Q: The target is bacterial archease: MKKFETLDISGDVGLKVWAQELGELFENAALGMFELITNTDAVSEKEEKEIAIEASDNDSLLVRWLNELIFYFDTYGFIGKRFNVNIEDKKLKAKVFGATFDPESNESRLLVKAATYHMLSLKKTDSLWEATVIFDI
The starting binder is a nanobody, numbered sequentially rather than by an antibody scheme: QVQLQESGGGLVQAGGSLRLSCAASGSISSILYIGWYRQAPGKEREFVAAIFPGGNTTYRDSVKGRFTISRDNAKNTVYLQMNSLKPEDTAVYYCAAVRRGSTLRPDYWGQGTQVTVSS

Modelled complex:
Amino acid sequence: MKKFETLDISGDVGLKVWAQELGELFENAALGMFELITNTDAVSEKEEKEIAIEASDNDSLLVRWLNELIFYFDTYGFIGKRFNVNIEDKKLKAKVFGATFDPESNESRLLVKAATYHMLSLKKTDSLWEATVIFDI
Amino acid sequence: QVQLQESGGGLVQAGGSLRLSCAASGSISSILYIGWYRQAPGKEREFVAAIFPGGNTTYRDSVKGRFTISRDNAKNTVYLQMNSLKPEDTAVYYCAAVRRGSTLRPDYWGQGTQVTVSS
Repeated sequence: MKKFETLDISGDVGLKVWAQELGELFENAALGMFELITNTDAVSEKEEKEIAIEASDNDSLLVRWLNELIFYFDTYGFIGKRFNVNIEDKKLKAKVFGATFDPESNESRLLVKAATYHMLSLKKTDSLWEATVIFDI
Repeated sequence: QVQLQESGGGLVQAGGSLRLSCAASGSISSILYIGWYRQAPGKEREFVAAIFPGGNTTYRDSVKGRFTISRDNAKNTVYLQMNSLKPEDTAVYYCAAVRRGSTLRPDYWGQGTQVTVSS
């Protein structure tokens, strides 16, 4: 099953994301976002970050999740490669494995400023979760 | 709008040490990270080391364990401590800054400082 695809809409960059479970959707969204920044295949799993957040609904939780990861990149240069996301009652706990961005071995793509609410969609249709998220660059 | 000024280069014997400094001024809040690059005669400019705002660092493999990048936030200055220098470290060293908001490529460069390591 396809995990994500990039959206390019008239100067906006975003993702379409799919998964069978909500936590997996958040994992796929995170991986897709880091693919906008660099080739994640070249990123090692030298470092681990733990993230715990909550929000009033799943839409806000997704935006907050991605913005927390952007904060870790802006502050520490951290690129996530593998994700273990658990969501219960709009509370998220995650372990993120990755490395500090290395300009020698990691491809320089886009800088992502924020995940936004613009055209934000998160829904479950039958047995499939899907989301659309647009980034500010 | 960001100015970068390097200092500390010079001539040193193999096995010696130098400390490079990069003083940043101007629109410093627009900087994502600051790094050092180098260019030897007849070669392409190559990455050496970088430091992010929270203190995380990354290094070119060939300098790991010998070079240390650090930051003094009060002076807006980034340092490159170069130990156990080798003739292949001979190059012009450039301080560079990556600006938030477009790509991960450096937007600002200093003028460079020469480091020469004699055998």
How does it sit?

A: All structures and binding effects here are computed predictions, not measurements. The binder's CDR2 loop lies against target Thr75 to Gly77, CDR1 and CDR3 share target Phe73, Asp74 and Leu111, and framework Arg60 pairs with target Glu104.

Q: Binder Tyr59 grazes target Glu104, while Leu104 nestles among target Ile37, Phe73, Phe101, Ser108 and Leu111. Does changing tyrosine 59 to threonine and leucine 104 to lysine impair binding?

A: No, predicted binding is left intact, and the start remains the working design. Lys104 only brushes target Ser108, Thr59 has no lasting contact, and a backbone hydrogen bond to target Leu111 disappears. The contacts don't explain this tolerance.

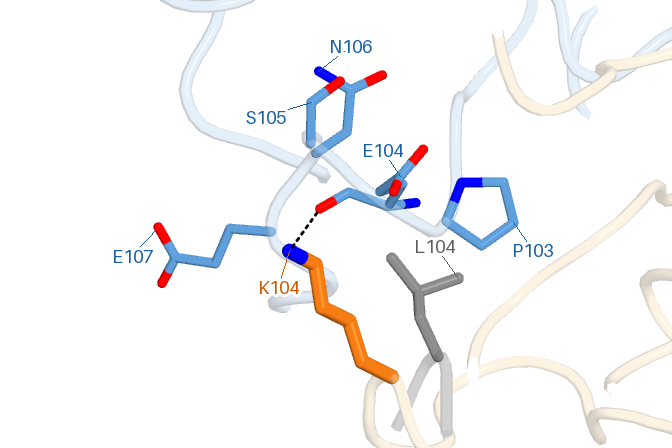
Leucine 104 to lysine near target Pro103 to Glu107, with the old binder overlaid on the new pose (old side chain gray, new orange, target blue). In every panel, a dashed line is a polar contact in that particular model; the discussion ignores those that don't recur across predictions.

Q: Binder Phe52 touches target Tyr76, Gly77, Thr100 and Phe101; Asn56 hydrogen-bonds to target Tyr76 and Thr100; Thr103 skims target Arg109 and Leu111. Are phenylalanine 52 to tryptophan, asparagine 56 to threonine and threonine 103 to tryptophan beneficial together?

A: Yes, the predicted benefit is large, and this becomes the working design. Trp52 reaches target Phe73, Thr56 keeps the bond to target Tyr76, and Trp103 rests on target Arg109 and Leu110. The larger rings probably bury more surface, though this trial isolates no replacement.

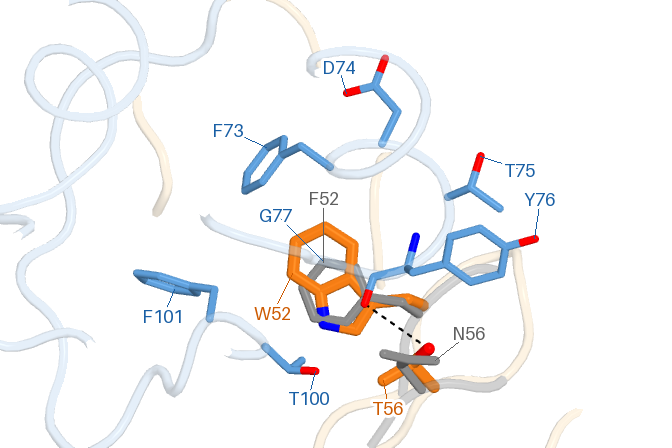
Phenylalanine 52 to tryptophan and asparagine 56 to threonine, near target Phe73, Tyr76 and Thr100.

Q: Binder Leu32 contacts target Phe73, Asp74 and Leu111, while Trp52 and Thr56 share target Tyr76. Where do leucine 32 to threonine, tryptophan 52 to phenylalanine and threonine 56 to asparagine leave the binder?

A: Far behind the working design in predicted binding. Its placement is too uncertain to read contacts, so lost nonpolar packing is only a guess.

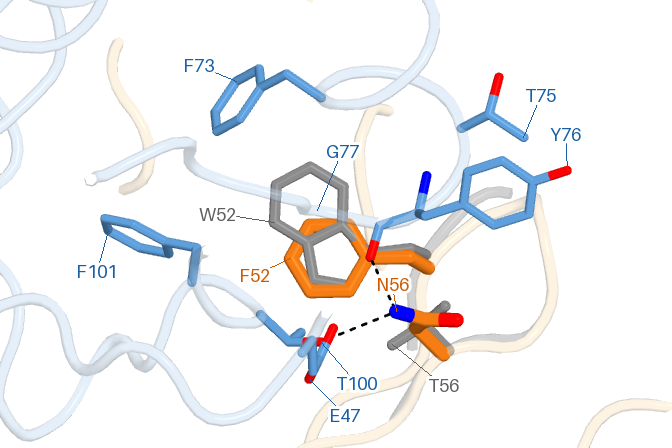
Tryptophan 52 to phenylalanine and threonine 56 to asparagine, with target Phe73 and Tyr76.

Q: Binder Gly101 brushes target Leu111 and Ile137, and Ser102 bonds backbone to backbone with that leucine. Would glycine 101 to serine and serine 102 to alanine leave binding unaffected?

A: No, predicted binding rises, and both are kept. Ala102 retains the bond, which needs no hydroxyl, and Ser101 just grazes target Leu111. No new contact explains the gain; replacing glycine may steady the loop.

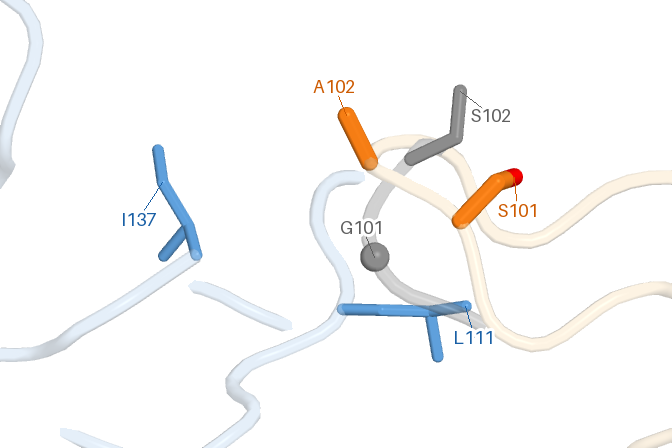
Glycine 101 to serine and serine 102 to alanine, beside target Leu111 and Ile137.

Q: Binder Gly54 and Ala102 make backbone bonds to target Thr75 and Leu111, respectively. Is binding tighter with glycine 54 to isoleucine and alanine 102 to methionine?

A: No, it is predicted to be much weaker. Ile54 presses against target Thr75 and Tyr76 but loses its bond. Met102 reaches target Ile137, while binder Trp103 leaves target Arg109. Position 54 may need glycine's flexibility, though either replacement could be responsible.

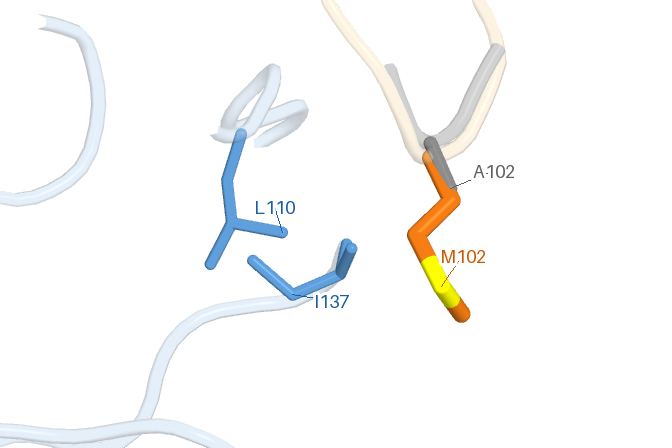
Alanine 102 to methionine, near target Leu110 and Ile137.

Q: Binder Val98 has no stable contact, and Arg100 forms a salt bridge with target Asp74. Do valine 98 to leucine and arginine 100 to lysine impair binding?

A: No, they improve modelled binding and join the working design. Lys100 preserves the bridge and also meets target Lys113, while Leu98 lightly touches target Leu111. Either the slimmer cation or the longer nonpolar side chain may fit better.

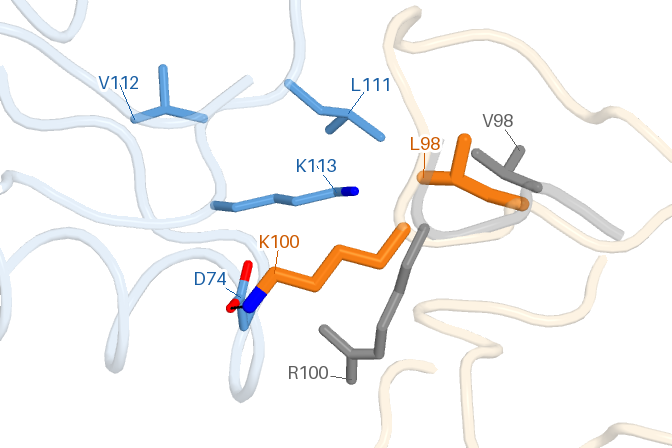
Valine 98 to leucine and arginine 100 to lysine, near target Asp74, Leu111 and Lys113.

Q: Binder Thr56 lies against target Tyr76 and Thr100, Ala102 bonds to target Leu111, and Arg105 skims target Ser108. Can threonine 56 to arginine, alanine 102 to arginine and arginine 105 to tryptophan be considered beneficial?

A: No, together they are predicted to be inconsequential and are not kept. Arg102 meets target Ile137, and Trp105 leans on target Ser108. Arg56 pairs with target Glu47 but approaches target Lys49, so attraction and repulsion may cancel.

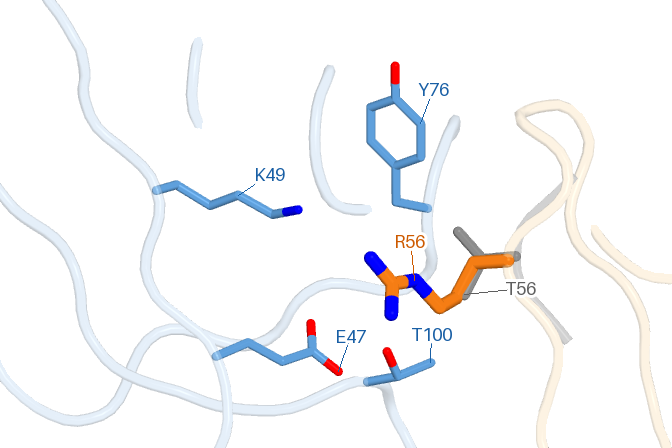
Threonine 56 to arginine, among target Glu47, Lys49, Tyr76 and Thr100.

Q: From those same contacts, where does a variant with threonine 56 to asparagine and alanine 102 to serine stand?

A: Level in predicted binding, so the working design stays. Asn56 hydrogen-bonds to target Tyr76 and Thr100, and Ser102 keeps the backbone bond. Both positions seem tolerant of these small polar residues.

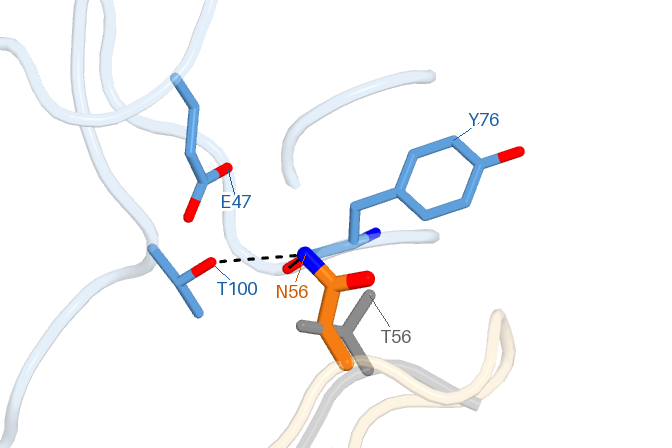
Threonine 56 to asparagine, near target Glu47, Tyr76 and Thr100.

Q: Binder Leu32 now touches target Asp74 and Leu111, Trp52 reaches target Phe73, and Thr56 meets target Tyr76. Would leucine 32 to phenylalanine, tryptophan 52 to phenylalanine and threonine 56 to asparagine leave binding unaffected?

A: No, computed binding drops sharply. Phe32 trades target Leu111 for Phe73, which binder Phe52 no longer reaches, and Asn56 regains its bonds. Since asparagine was just tolerated, the phenylalanines are likelier causes.

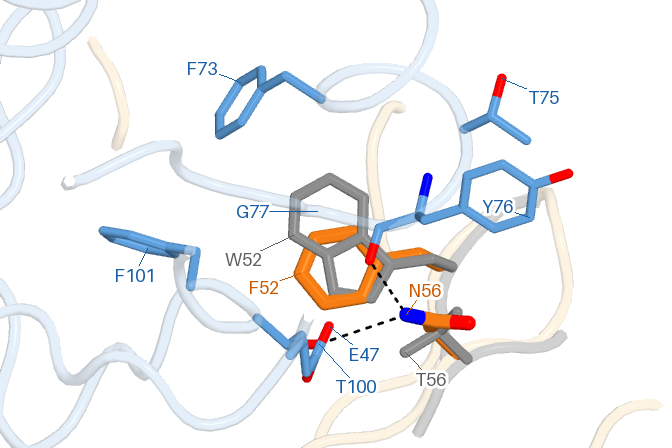
Tryptophan 52 to phenylalanine and threonine 56 to asparagine, near target Phe73, Tyr76 and Phe101.

Q: Binder Gly54 bonds to target Thr75, Ser101 grazes target Leu111, and Leu104 sits against target Phe73, Phe101 and Leu111. Do glycine 54 to leucine, serine 101 to glutamate and leucine 104 to glutamine tighten binding?

A: No, predicted binding is far weaker. Leu54 keeps its bond and Glu101 stays peripheral, but Gln104 leaves those nonpolar partners, and binder Ala102 loses its bond. Lost packing may matter, yet lysine was tolerated at 104 earlier, so bulk at 54 is also suspect.

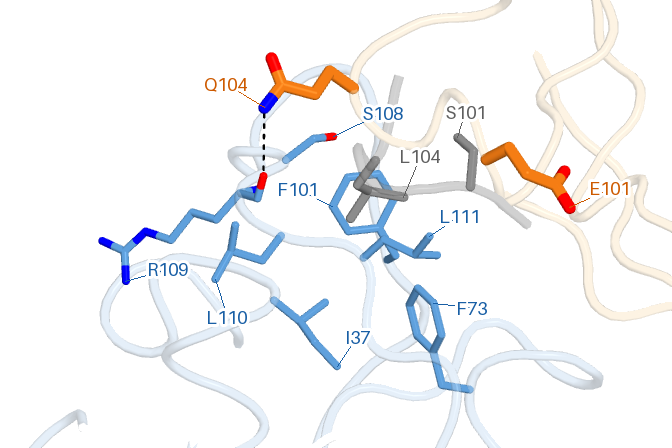
Leucine 104 to glutamine and serine 101 to glutamate, with target Phe73, Phe101 and Leu111.

Q: With binder Gly54 and Leu104 placed as before, do glycine 54 to alanine and leucine 104 to isoleucine impair binding?

A: Yes, modelled binding is severely impaired. Both keep their hydrogen bonds and even add packing, so the contacts offer no explanation. A methyl at 54 or altered branching at 104 might strain a loop.

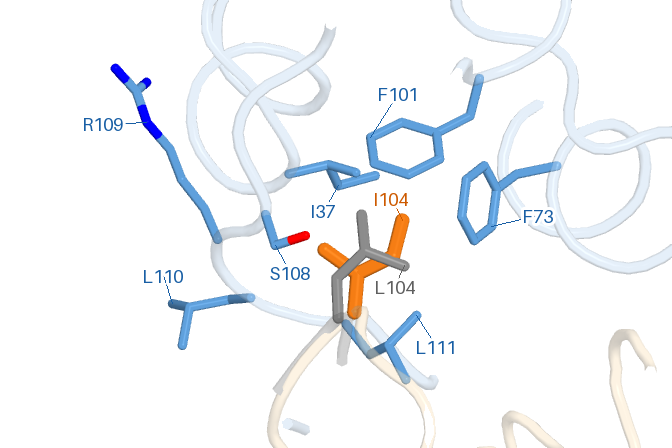
Leucine 104 to isoleucine, among target Phe73, Phe101, Ser108 and Leu111.

Q: Binder Trp52 spans target Phe73 and Phe101, Thr56 meets target Tyr76, and Lys100 pairs with target Asp74. Are tryptophan 52 to tyrosine, threonine 56 to asparagine and lysine 100 to arginine beneficial?

A: No, they are predicted to be highly detrimental. Tyr52 bonds to the backbone of target Phe101 but stops packing against either phenylalanine. Asn56 and Arg100 add hydrogen bonds too, which apparently cannot replace that packing.

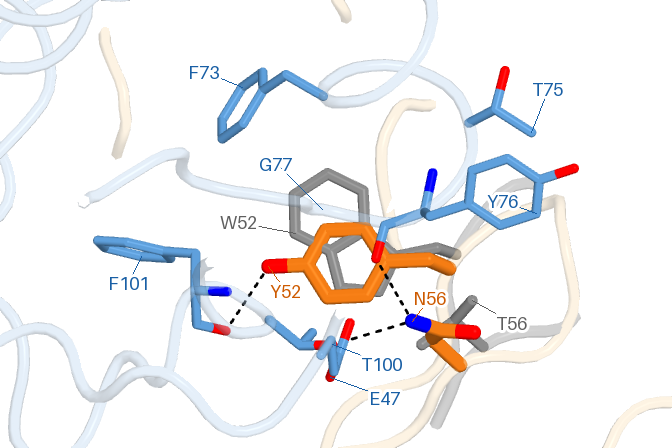
Tryptophan 52 to tyrosine and threonine 56 to asparagine, near target Phe73, Tyr76 and Phe101.

Q: Binder Trp52 and Thr56 share target Tyr76, and Ala102 bonds to target Leu111. Where do tryptophan 52 to phenylalanine, threonine 56 to asparagine and alanine 102 to serine place the binder?

A: Far behind the working design, by prediction. The latter two replacements were neutral together, which singles out position 52. Phe52 still touches target Phe101 but misses Phe73, suggesting that tryptophan's reach matters.

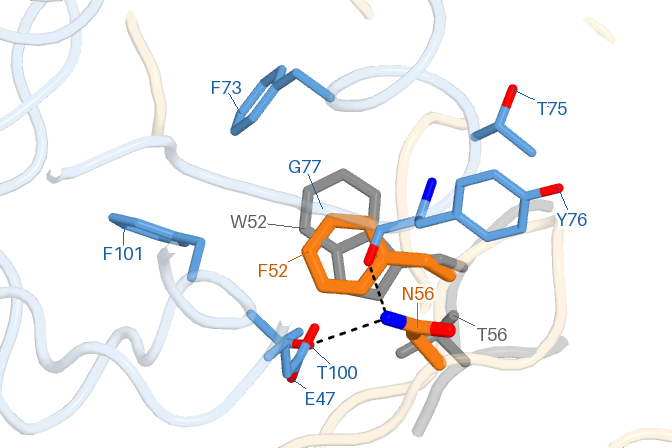
Tryptophan 52 to phenylalanine and threonine 56 to asparagine, beside target Phe73, Thr100 and Phe101.

Q: Binder Trp52 contacts target Phe73, and Lys100 contacts target Asp74 and Lys113. Would tryptophan 52 to phenylalanine and lysine 100 to arginine leave binding unaffected?

A: No, expected binding falls steeply. Arg100 keeps the salt bridge but leaves target Lys113. Phe52 again misses target Phe73, probably the main cost.

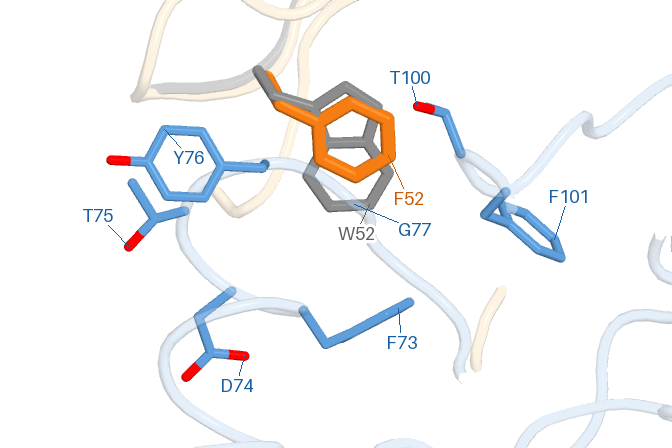
Tryptophan 52 to phenylalanine, near target Phe73, Tyr76 and Phe101.

Q: Binder Trp52 touches both target phenylalanines, and Trp103 rests on target Arg109 and Leu110. Is binding tighter with tryptophan 52 to tyrosine and tryptophan 103 to tyrosine?

A: No, it is computed to be much weaker. Tyr52 loses both phenylalanines, and Tyr103 merely skims its neighbors. Smaller rings probably cover too little, though position 52 alone might explain the drop.

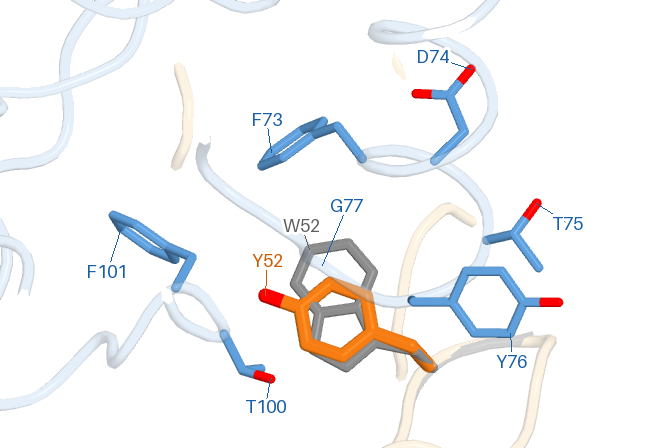
Tryptophan 52 to tyrosine, beside target Phe73, Tyr76 and Phe101.

Q: Next to binder Trp103, Leu104 fills its nonpolar site and hydrogen-bonds to target Ser108 and Arg109. Do tryptophan 103 to tyrosine and leucine 104 to asparagine impair binding?

A: Yes, predicted binding suffers greatly. Tyr103 retains only target Leu110, while Asn104 loses target Phe73 and the bond to Arg109. Smaller, more polar side chains likely loosen this loop's hold, but their effects can't be separated.

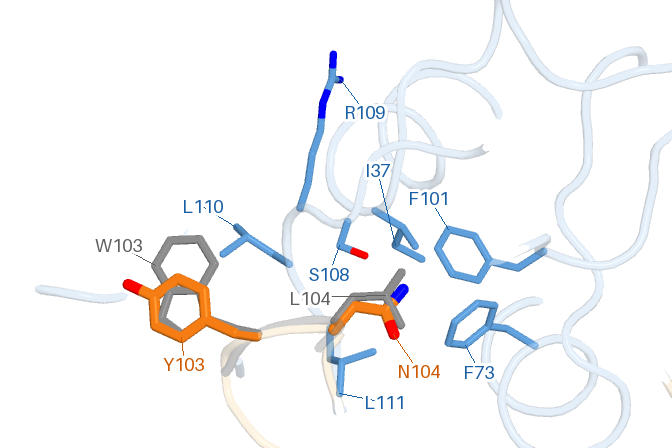
Tryptophan 103 to tyrosine and leucine 104 to asparagine, near target Phe73, Arg109 and Leu110.

Q: Which design is best overall?

A: The working design carrying Trp52, Thr56, Leu98, Lys100, Ser101, Ala102 and Trp103. It has a confidently modelled interface and is predicted to bind far better than the start: QVQLQESGGGLVQAGGSLRLSCAASGSISSILYIGWYRQAPGKEREFVAAIWPGGTTTYRDSVKGRFTISRDNAKNTVYLQMNSLKPEDTAVYYCAALRKSAWLRPDYWGQGTQVTVSS

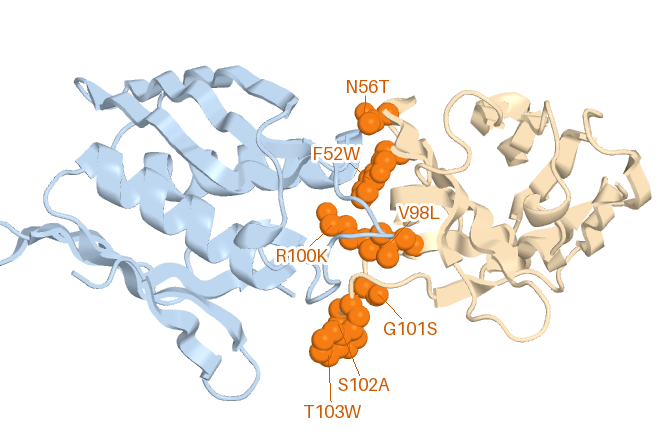
The whole final complex, target pale blue and binder pale orange, with side chains that differ from the start as orange spheres.

Q: What does this target want from a binder?

A: The predictions most clearly favor tryptophan at binder position 52, spanning target Phe73, Tyr76, Gly77 and Phe101. On evidence from combined replacements, they also favor glycine at 54 beside target Thr75, lysine at 100 against target Asp74, tryptophan at 103 over target Arg109 and Leu110, and leucine at 104 among target Phe73, Phe101 and Leu111. Binder positions 56 and 102 allow more variety, the latter bonding through its backbone.

They argue against smaller rings at 52 and, less certainly, against adding a side chain at 54 or disturbing the Trp103 and Leu104 pair. Extra hydrogen bonds are not expected to make up for lost aromatic packing.